# Side-chain replacements in a nanobody against prefoldin subunit alpha

The target was prefoldin subunit alpha from Methanobacteriaceae.

Target sequence: MEDRQKLEQMVTEINQLQQQGETITQQIEQLNQSLADITTAQEAVKGIKNATGKQTLVPIGAGCFIETELKSEDIIVGVGSDVAIKRSREETEKTLQTDKEEVQKLIGSLTEQLQKINEYIAQKRPEAERLMKETGVQ

Starting nanobody, numbered sequentially along the chain: QWQLVESGGGLVQAGGSLRLSCTASGFSVFAYADGWYRQTAGNEREWVAFIKLPSRAYYADSVKGRFTISRDNAKNTVYLQMNSLKPEDTAVYYCAADGFGGGEPPHWGQGTPVTVSS

Computed backbone of the complex, before any changes:
């Protein structure tokens, strides 16, 4: 009876930690996508420096582009689905670098947290399996 | 399956403060952008504040310095702290979760009314 209660508590804890680990994994994947987007934006913002008046091709999907002329180095930053604000190229470049560093820090912190969760589960799993055999719960 | 639930609205005197909450279920607020809009009768919905990954906040000029947006990923909740409230802030406030730049439509809550009396 007490051993069965211990097993049930241990299985519950392991399952909760596994779910937490899956959530953290999904968050790391989303942050990696954001990091890739930030890196692409950094390249573009660097590339338009002193490029006012030059022609550029803007992708519109399906391998199609529209031909445009760069009117300004200012960056239009979307903040919602129908809302955008204007920022200088220089301000945007600094913001993108700061955001990149924060995303990288968060990925590192979440990766460390995930590693600790996985190590704990690995440490506890043999004991849970032993209790399953001893109590006949298989 | 998706739900956004706003809370924290009510009646407050000018100069007062309110904290709005928006809790998501069925999806994570750990999104590209989450934010608040507001709407007065007979007018279009206007944006108030947005928070983007990782934690960068943007504010409409009318609320800058008075409102603060934040996000608690563990509670799956976005907050709007509204200080120094004015009668002009009276509106129904809506929470939105939005993938900016991706062309996805925003997901809206039901709204929480805020009334600021003079």
């Amino acid at each position: 009876m007490e051993d069965r209660q211990k097993l049930e508590q241990m299985v519950t804890e392991i399952n909760q930690l596994q779910q937490q680990g899956e959530t953290i994994t999904q968050q790391i994947e989303q942050l990696n996508q954001s990091l890739a987007d930030i890196t692409t934006a950094q390249e573009a913002v660097k590339g338009i420096k002193n490029a006012t008046g030059k022609q550029t091709l803007v992708p519109i999907g399906a391998g199609c582009f529209i031909e445009t002329e760069l009117k300004s180095e200012d960056i239009i930053v979307g903040v919602g689905s129908d809302v955008a604000i204007k920022r200088s190229r220089e301000e945007t470049e600094k913001t993108l670098q700061t955001d990149k560093e924060e995303v990288q820090k968060l990925i590192g912190s979440l990766t460390e947290q995930l590693q600790k969760i996985n190590e704990y589960i690995a440490q506890k799993r043999p004991e849970a399996e032993r209790l399953m055999k001893e109590t006949g719960v298989q | 399956q998706w739900q956004l639930v706003e809370s924290g609205g009510g009646l407050v005197q000018a100069g007062g403060s309110l904290r709005l909450s928006c809790t998501a279920s069925g999806f994570s607020v750990f999104a590209y952008a989450d934010g608040w809009y507001r709407q007065t009768a007979g007018n279009e919905r206007e944006w108030v504040a947005f928070i983007k990954l990782p934690s960068r906040a943007y504010y409409a000029d009318s609320v800058k310095g008075r409102f603060t947006i934040s996000r608690d990923n563990a509670k799956n909740t976005v907050y709007l702290q509204m200080n120094s409230l004015k009668p002009e802030d009276t509106a129904v406030y809506y929470c939105a979760a939005d993938g900016f730049g991706g062309g996805e439509p925003p997901h809206w809550g039901q709204g929480t009314p805020v009334t600021v009396s003079s």

All structures and binding changes here came from a prediction model's assessment of each interface, not from measurement.

## 1. Ala31Leu/Lys52Thr/Gly99Lys

In the starting binder, Ala31 in CDR1 grazed target Gln30, Lys52 in CDR2 hydrogen-bonded to the target's Gly78 backbone and lay against Val79, and Gly99 in CDR3 had no steady partner. Per the model, the replacements probably enhanced recognition, and this variant became the working design.

The new leucine packed against target Gln27, Gln30 and Leu31, Lys99 hydrogen-bonded to Gln30, and Thr52 only brushed Val79. Binder Ser28, Leu53 and Phe100 also gained contacts. Better coverage of the target helix plausibly explained the gain, though no replacement was tested alone.

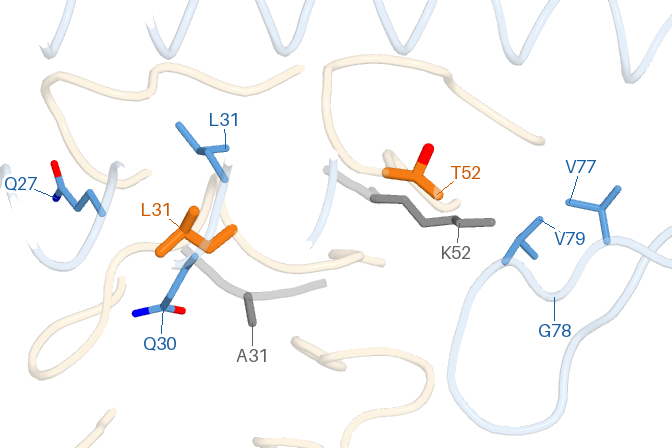
Ala31Leu/Lys52Thr, with old side chains in gray, new ones in orange, and target residues including Gln27, Gln30, Leu31 and Val79 in blue. Dashes in these pictures mark polar contacts in a single prediction; a bond that most other predictions lack is treated as absent in the text.

## 2. Leu53Val/Tyr58Arg/Phe100His

In CDR2, Leu53 rested on target Leu31, and Tyr58 on Val79 and Ile85; in CDR3, Phe100 covered target Gly78. The variant's predicted affinity sank far below that of the working design.

The model could not place this binder reliably. Shortening the leucine and trading two aromatics for more polar groups probably cost nonpolar packing.

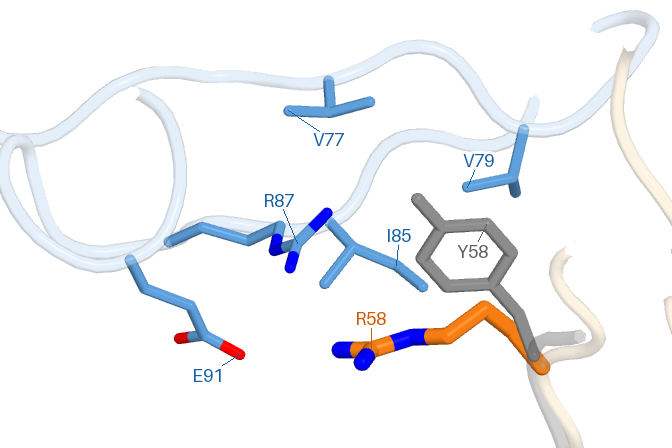
Tyr58Arg beside target Val77, Val79, Ile85 and Arg87.

## 3. Phe50His/Pro54Ile/Arg56Ile

Within CDR2, Phe50 contacted target Val79, Gly80 and Val83; Pro54 met target Asp99, Glu102 and Val103; and Arg56 lay against Thr95 while salt-bridging Asp99. If these replacements went ahead, the working design was expected to remain much the better binder.

No dependable pose emerged. Losing the charge pair and making position 50 more polar were both plausible costs.

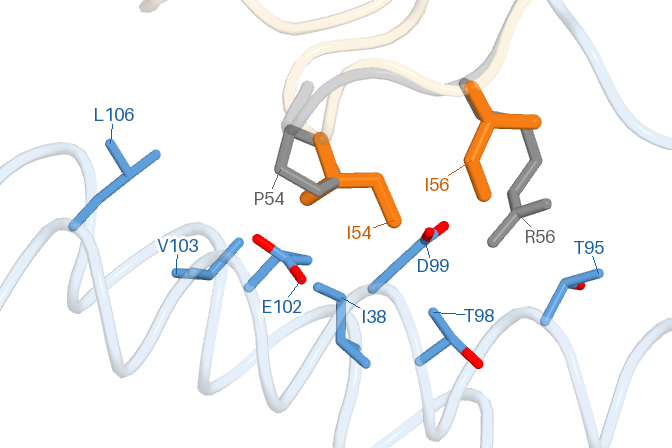
Pro54Ile/Arg56Ile laid onto the earlier design's pose, near target Thr95, Asp99, Glu102 and Val103.

## 4. Phe30His/Lys99Ser/Pro106Leu

Phe30 in CDR1 leaned on target Gln27 and Leu31, while in CDR3 Lys99 bonded to target Gln30 and Pro106 skimmed Ser81. After the replacements, the binder was predicted to hold on far more loosely than the working design.

Its placement was uncertain. Histidine is less hydrophobic than phenylalanine and serine much shorter than lysine, so both may have weakened the grip on the same helix.

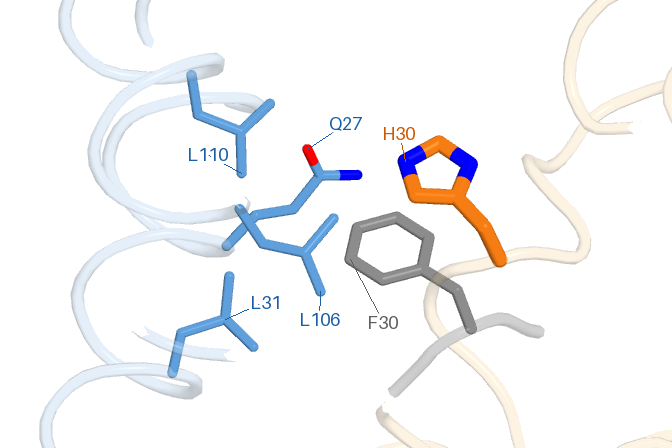
Phe30His among target Gln27, Leu31, Leu106 and Leu110.

## 5. Ala33Asn/Pro54Gly/Lys99Pro

Ala33 in CDR1 just reached target Val79, Pro54 sat against target Asp99, Glu102 and Val103, and Lys99 bonded to Gln30. In the prediction, the variant underperformed the working design.

There was no trustworthy geometry to explain why. Proline cannot supply lysine's hydrogen bond and may have distorted CDR3, but the three effects could not be separated.

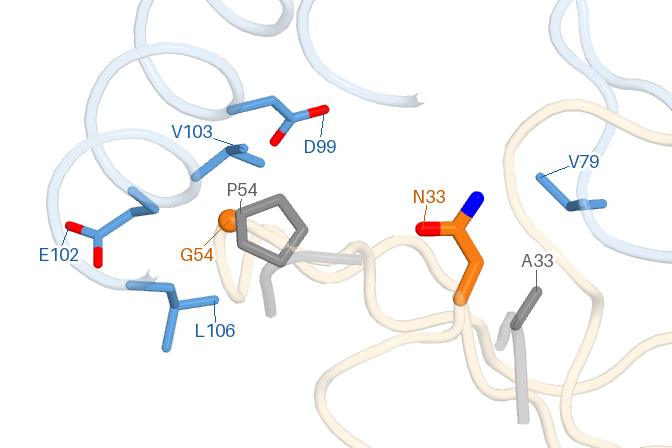
Ala33Asn/Pro54Gly with target Val79, Asp99, Glu102 and Val103.

## 6. Phe30Leu/Leu31Ile/Phe100His

Binder Phe30 and Leu31 both touched target Gln27 and Leu31, with the binder's leucine also reaching Gln30; Phe100 covered target Gly78. Per the model, the replacements probably impaired recognition relative to the working design.

Leu30 kept only target Gln27, Ile31 kept only Gln30, and His100 scarcely met Gly78. Binder Lys99 also lost its hydrogen bond. The CDR1 pair stayed hydrophobic yet stopped packing against target Leu31, suggesting that size and shape mattered.

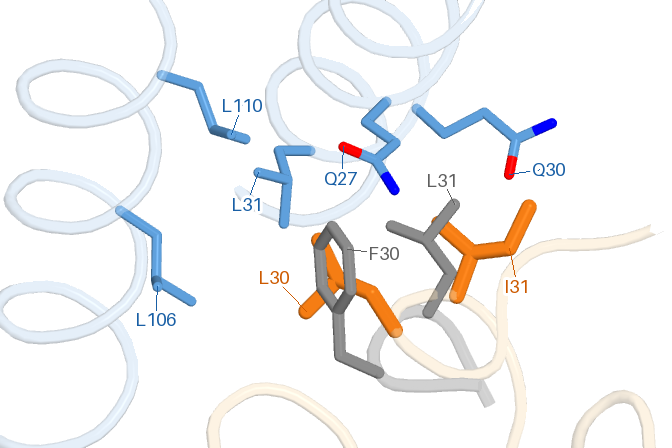
Phe30Leu/Leu31Ile facing target Gln27, Gln30 and Leu31.

## 7. Leu31Gly/Pro54Asn/Asp98Gln

Binder Leu31 packed against the target helix around Gln30, Pro54 against the one around Glu102, and Asp98 in CDR3 bonded to the target's Ser81 backbone. Computed affinity fell far below that of the working design.

The model found no convincing arrangement. Removing the leucine side chain probably left a gap, though the other replacements may have contributed.

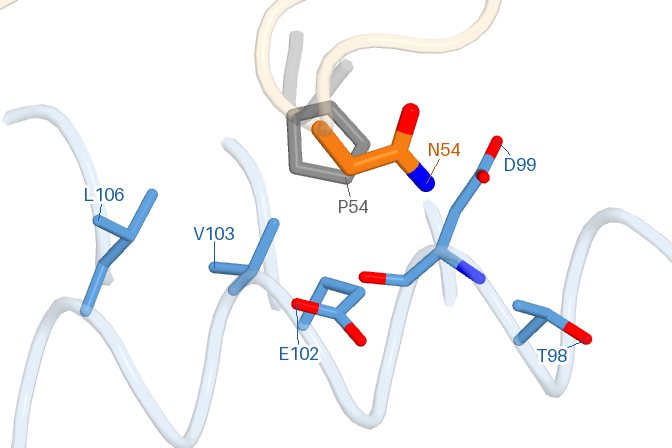
Pro54Asn laid onto the earlier design's pose, beside target Asp99, Glu102 and Val103.

## 8. Pro54Gly/Arg56Ser/Gly101Asn

Pro54 contacted target Asp99, Glu102 and Val103, Arg56 touched Thr95 and salt-bridged Asp99, and Gly101 in CDR3 had no steady contact. With these replacements in place, the working design was predicted to be outperformed by a wide margin, and the variant took over that role.

Ser56 hydrogen-bonded to target Asp99, Gly54 only skimmed the helix, and Asn101 found no lasting partner. Binder Phe30 reached target Leu110, while framework Tyr37 bonded to the Val79 backbone and packed against Gly80. Some contacts went, including binder Asp98's bond to Ser81. A less bulky CDR2 may have let the binder settle differently, outweighing the lost salt bridge. Pro54Gly had also appeared in variant 5, so it did not guarantee a gain.

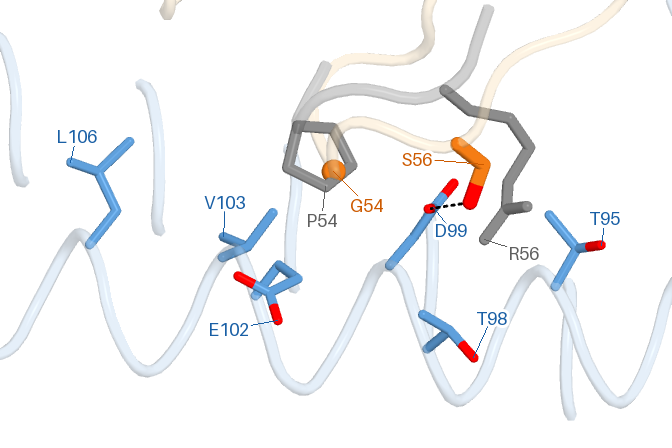
Pro54Gly/Arg56Ser opposite target Thr95, Asp99, Glu102 and Val103.

## 9. Tyr32Ala/Thr52Lys/Gly54Ala

In the new working design, Tyr32 in CDR1 made no steady contact, Thr52 hydrogen-bonded to target Asp99, and Gly54 brushed Asp99, Glu102 and Val103. After the replacements, the modelled binder held on far more loosely.

Ala32 remained unengaged, Lys52 only grazed target Val77 and Asp99, and Ala54 pressed on Glu102. Binder Tyr37 lost packing and Lys99 lost its bond to Gln30. Added CDR2 bulk may have unseated the binder, or Tyr32 may have supported CDR1 internally.

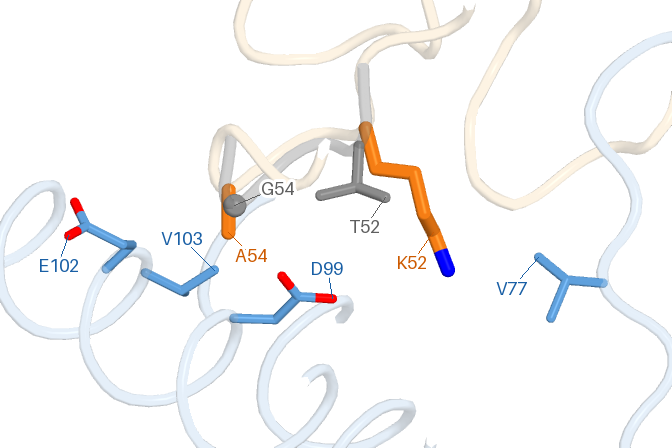
Thr52Lys/Gly54Ala near target Val77, Asp99, Glu102 and Val103.

## 10. Phe30Val/Gly54Tyr/Ser56Lys

Phe30 spanned target Gln27 and Leu110, Gly54 lay lightly against the helix carrying target Asp99, and Ser56 bonded to that aspartate. The variant was predicted to underperform the working design badly.

No reliable pose was obtained. Lysine could in principle pair with Asp99, but two large side chains probably crowded CDR2, while valine offered less reach in CDR1.

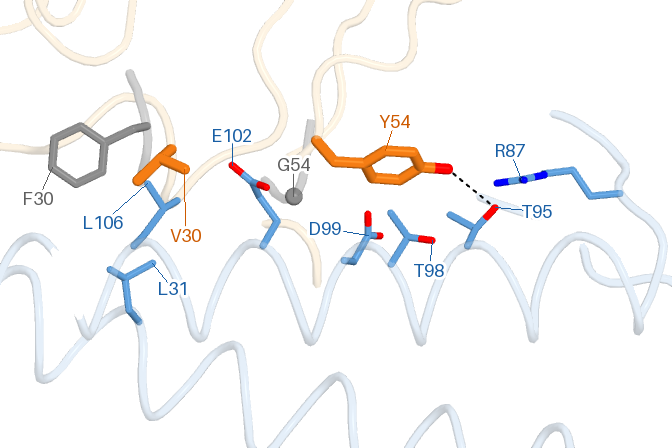
Phe30Val/Gly54Tyr with target Leu31, Asp99, Glu102 and Leu106.

## 11. Gly54Val/Tyr58Gln/Phe100Arg

Gly54 skimmed the target helix, Tyr58 nestled among target Val77, Ile85, Arg87 and Thr95, and Phe100 covered Gly78, Val79 and Gly80. Per the model, these replacements probably impaired recognition severely compared with the working design.

The binding geometry was unresolved. Strand glycines expose flat backbone that suits an aromatic ring, so losing Phe100 was one likely cost, alongside lost Tyr58 packing and added bulk at 54.

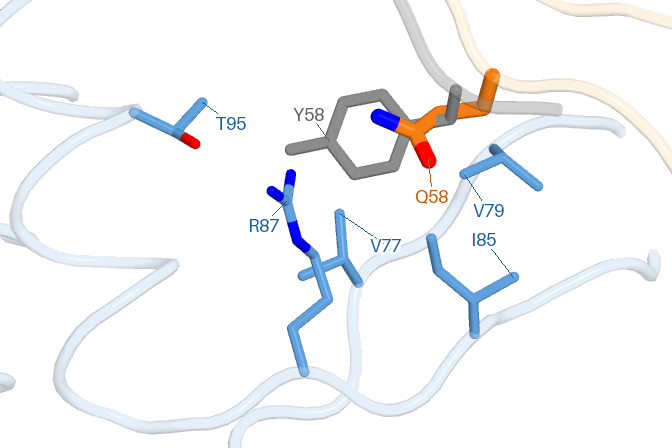
Tyr58Gln among target Val77, Ile85, Arg87 and Thr95.

## 12. Phe50Gly/Ser56Phe/Tyr58Asp

Phe50 rested on target Val79, Ser56 bonded to Asp99, and Tyr58 covered the patch around target Ile85. The variant's expected affinity dropped far below that of the working design.

The model settled on no clear placement. Stripping two rings from the strand-facing surface and putting another in place of a small hydrogen-bond donor probably spoiled the fit.

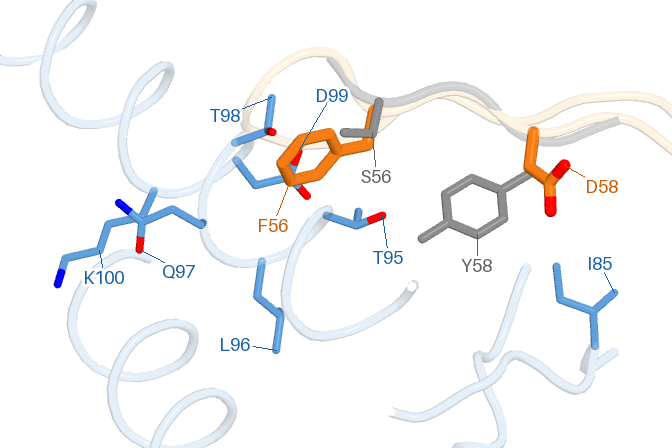
Ser56Phe/Tyr58Asp laid onto the earlier design's pose, near target Ile85, Thr95 and Asp99.

## 13. Tyr32Ala/Ser56Thr/Lys99Pro

Binder Tyr32 had no steady partner, while Ser56 and Lys99 hydrogen-bonded to target Asp99 and Gln30, respectively. If these replacements were made, the working design was predicted to stay the better binder by far.

Thr56 merely brushed target Thr95, and neither Ala32 nor Pro99 engaged. Binder Phe30 moved from target Leu110 to Leu31, and Tyr37 switched its backbone bond from Val79 to Ser81. Losing a polar anchor on each helix may have let the interface slip.

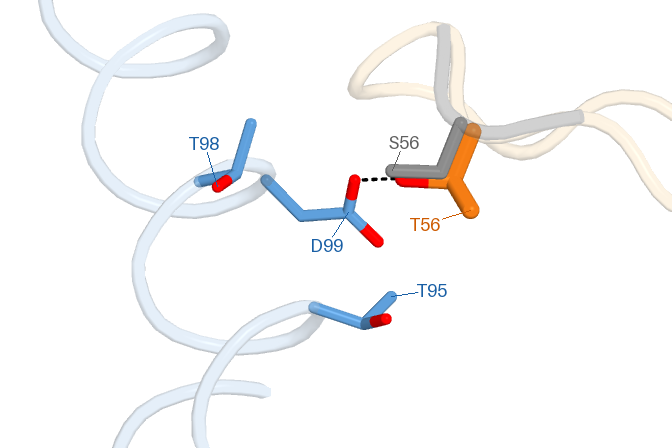
Ser56Thr beside target Thr95, Thr98 and Asp99.

## 14. Phe30Trp/Leu53Gly/Ser55Ile

Phe30 touched target Gln27 and Leu110; in CDR2, Leu53 bridged target Ser34 and Val103, and Ser55 grazed Asp99. After the replacements, the predicted hold was far looser than the working design's.

The pose was too uncertain to read. Glycine probably removed useful packing between the helices, and tryptophan may have been too large.

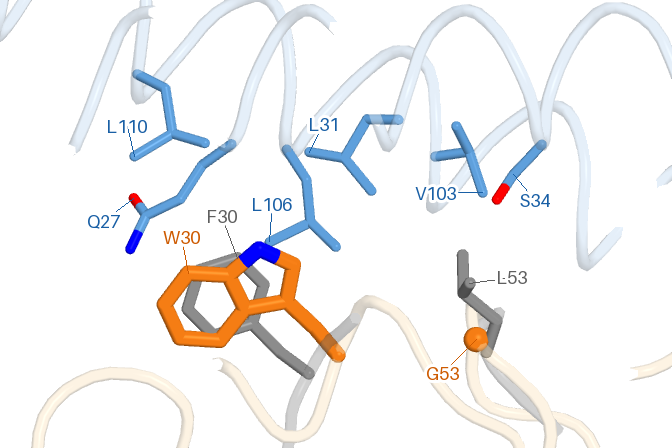
Phe30Trp/Leu53Gly facing target Gln27, Ser34, Val103 and Leu110.

## 15. Leu31His/Ser56Thr/Phe100Tyr

Binder Leu31 contacted target Gln27, Gln30 and Leu31, Ser56 bonded to Asp99, and Phe100 lay along target Gly78 to Gly80. In the model, this variant greatly underperformed the working design.

The binder shifted: His31 only grazed target Gln27, Thr56 packed against Thr95, and Tyr100 left the strand to brush Asp99. New hydrogen bonds from binder Trp47 and Gly54 apparently did not compensate. Both variants containing Thr56 lost that position's bond to Asp99, hinting that even an extra methyl was awkward.

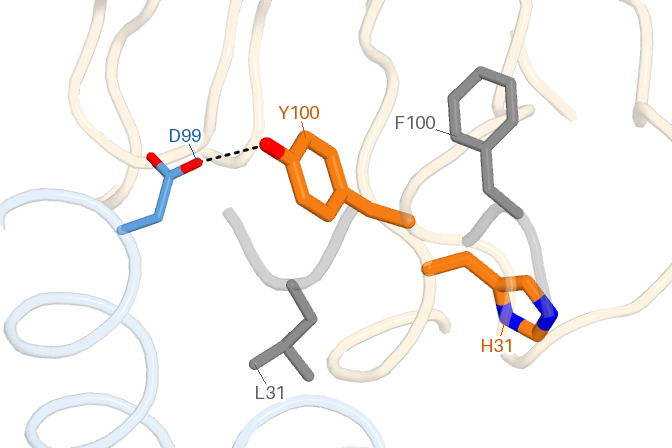
Leu31His/Phe100Tyr with target Asp99, the old binder laid onto the new pose.

## 16. Phe30Ser/Phe50Met/Ser55Asn

Phe30 packed against target Gln27 and Leu110, Phe50 against Val79, and Ser55 lightly touched Asp99. Per the model, the replacements probably impaired recognition relative to the working design.

Met50 retained target Val79 and Asn55 stayed peripheral, but Ser30 only skimmed target Leu106. Binder Ser28 lost its bond to Gln27, and binder Leu31 its packing against Gln30. Loss of the ring at 30 seemed the likeliest cause, though it was not isolated.

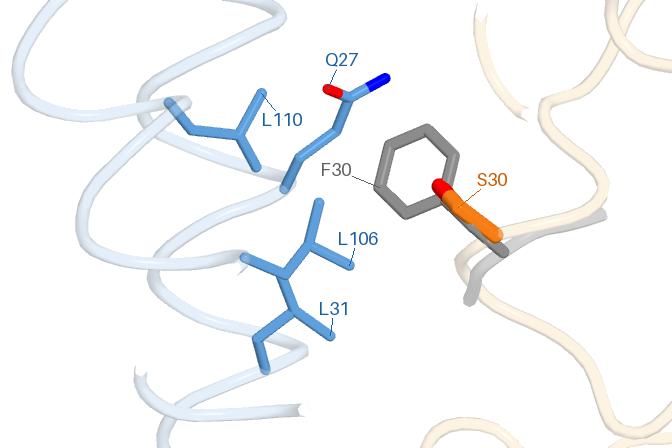
Phe30Ser among target Gln27, Leu31, Leu106 and Leu110.

## What this target wants from a binder

The best design was variant 8, carrying Ala31Leu/Lys52Thr/Pro54Gly/Arg56Ser/Gly99Lys/Gly101Asn. It was predicted to bind far better than the starting nanobody, with moderate confidence in the modelled interface.

Final sequence: QWQLVESGGGLVQAGGSLRLSCTASGFSVFLYADGWYRQTAGNEREWVAFITLGSSAYYADSVKGRFTISRDNAKNTVYLQMNSLKPEDTAVYYCAADKFNGGEPPHWGQGTPVTVSS

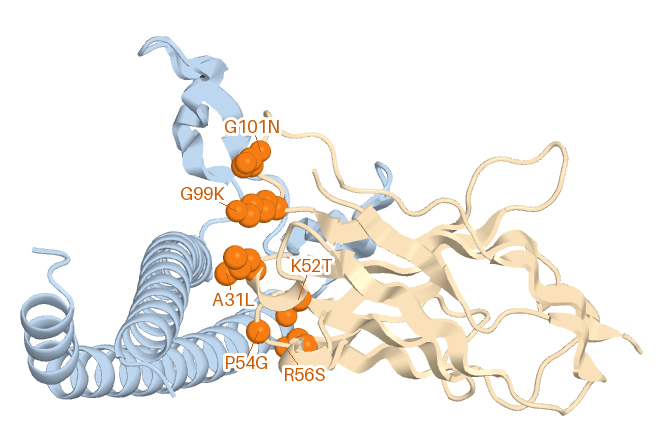
The final complex, with the target in pale blue, the binder in pale orange, and side chains that differ from the start as orange spheres.

Because replacements came in groups, preferences at single positions remain inferences. Against the target helices, the predictions favored well-fitted hydrophobic side chains at binder Phe30, Leu31 and Leu53, flanked by hydrogen bonds from Ser28 and Lys99 to target Gln27 and Gln30. Opposite target Asp99, they favored a compact CDR2, with hydroxyls at Thr52 and Ser56 and no side chain at Gly54. Over the target strands and loop from Val77 to Arg87, they favored an aromatic surface of binder Phe50, Tyr58 and Phe100, supported by framework Tyr37, Trp47 and Trp108, which were never varied.

The predictions disfavored variants that put bulk back at binder positions 52, 54 or 56, reshaped the hydrophobic CDR1 pair, removed Lys99, or exchanged the strand-facing rings for polar or charged groups.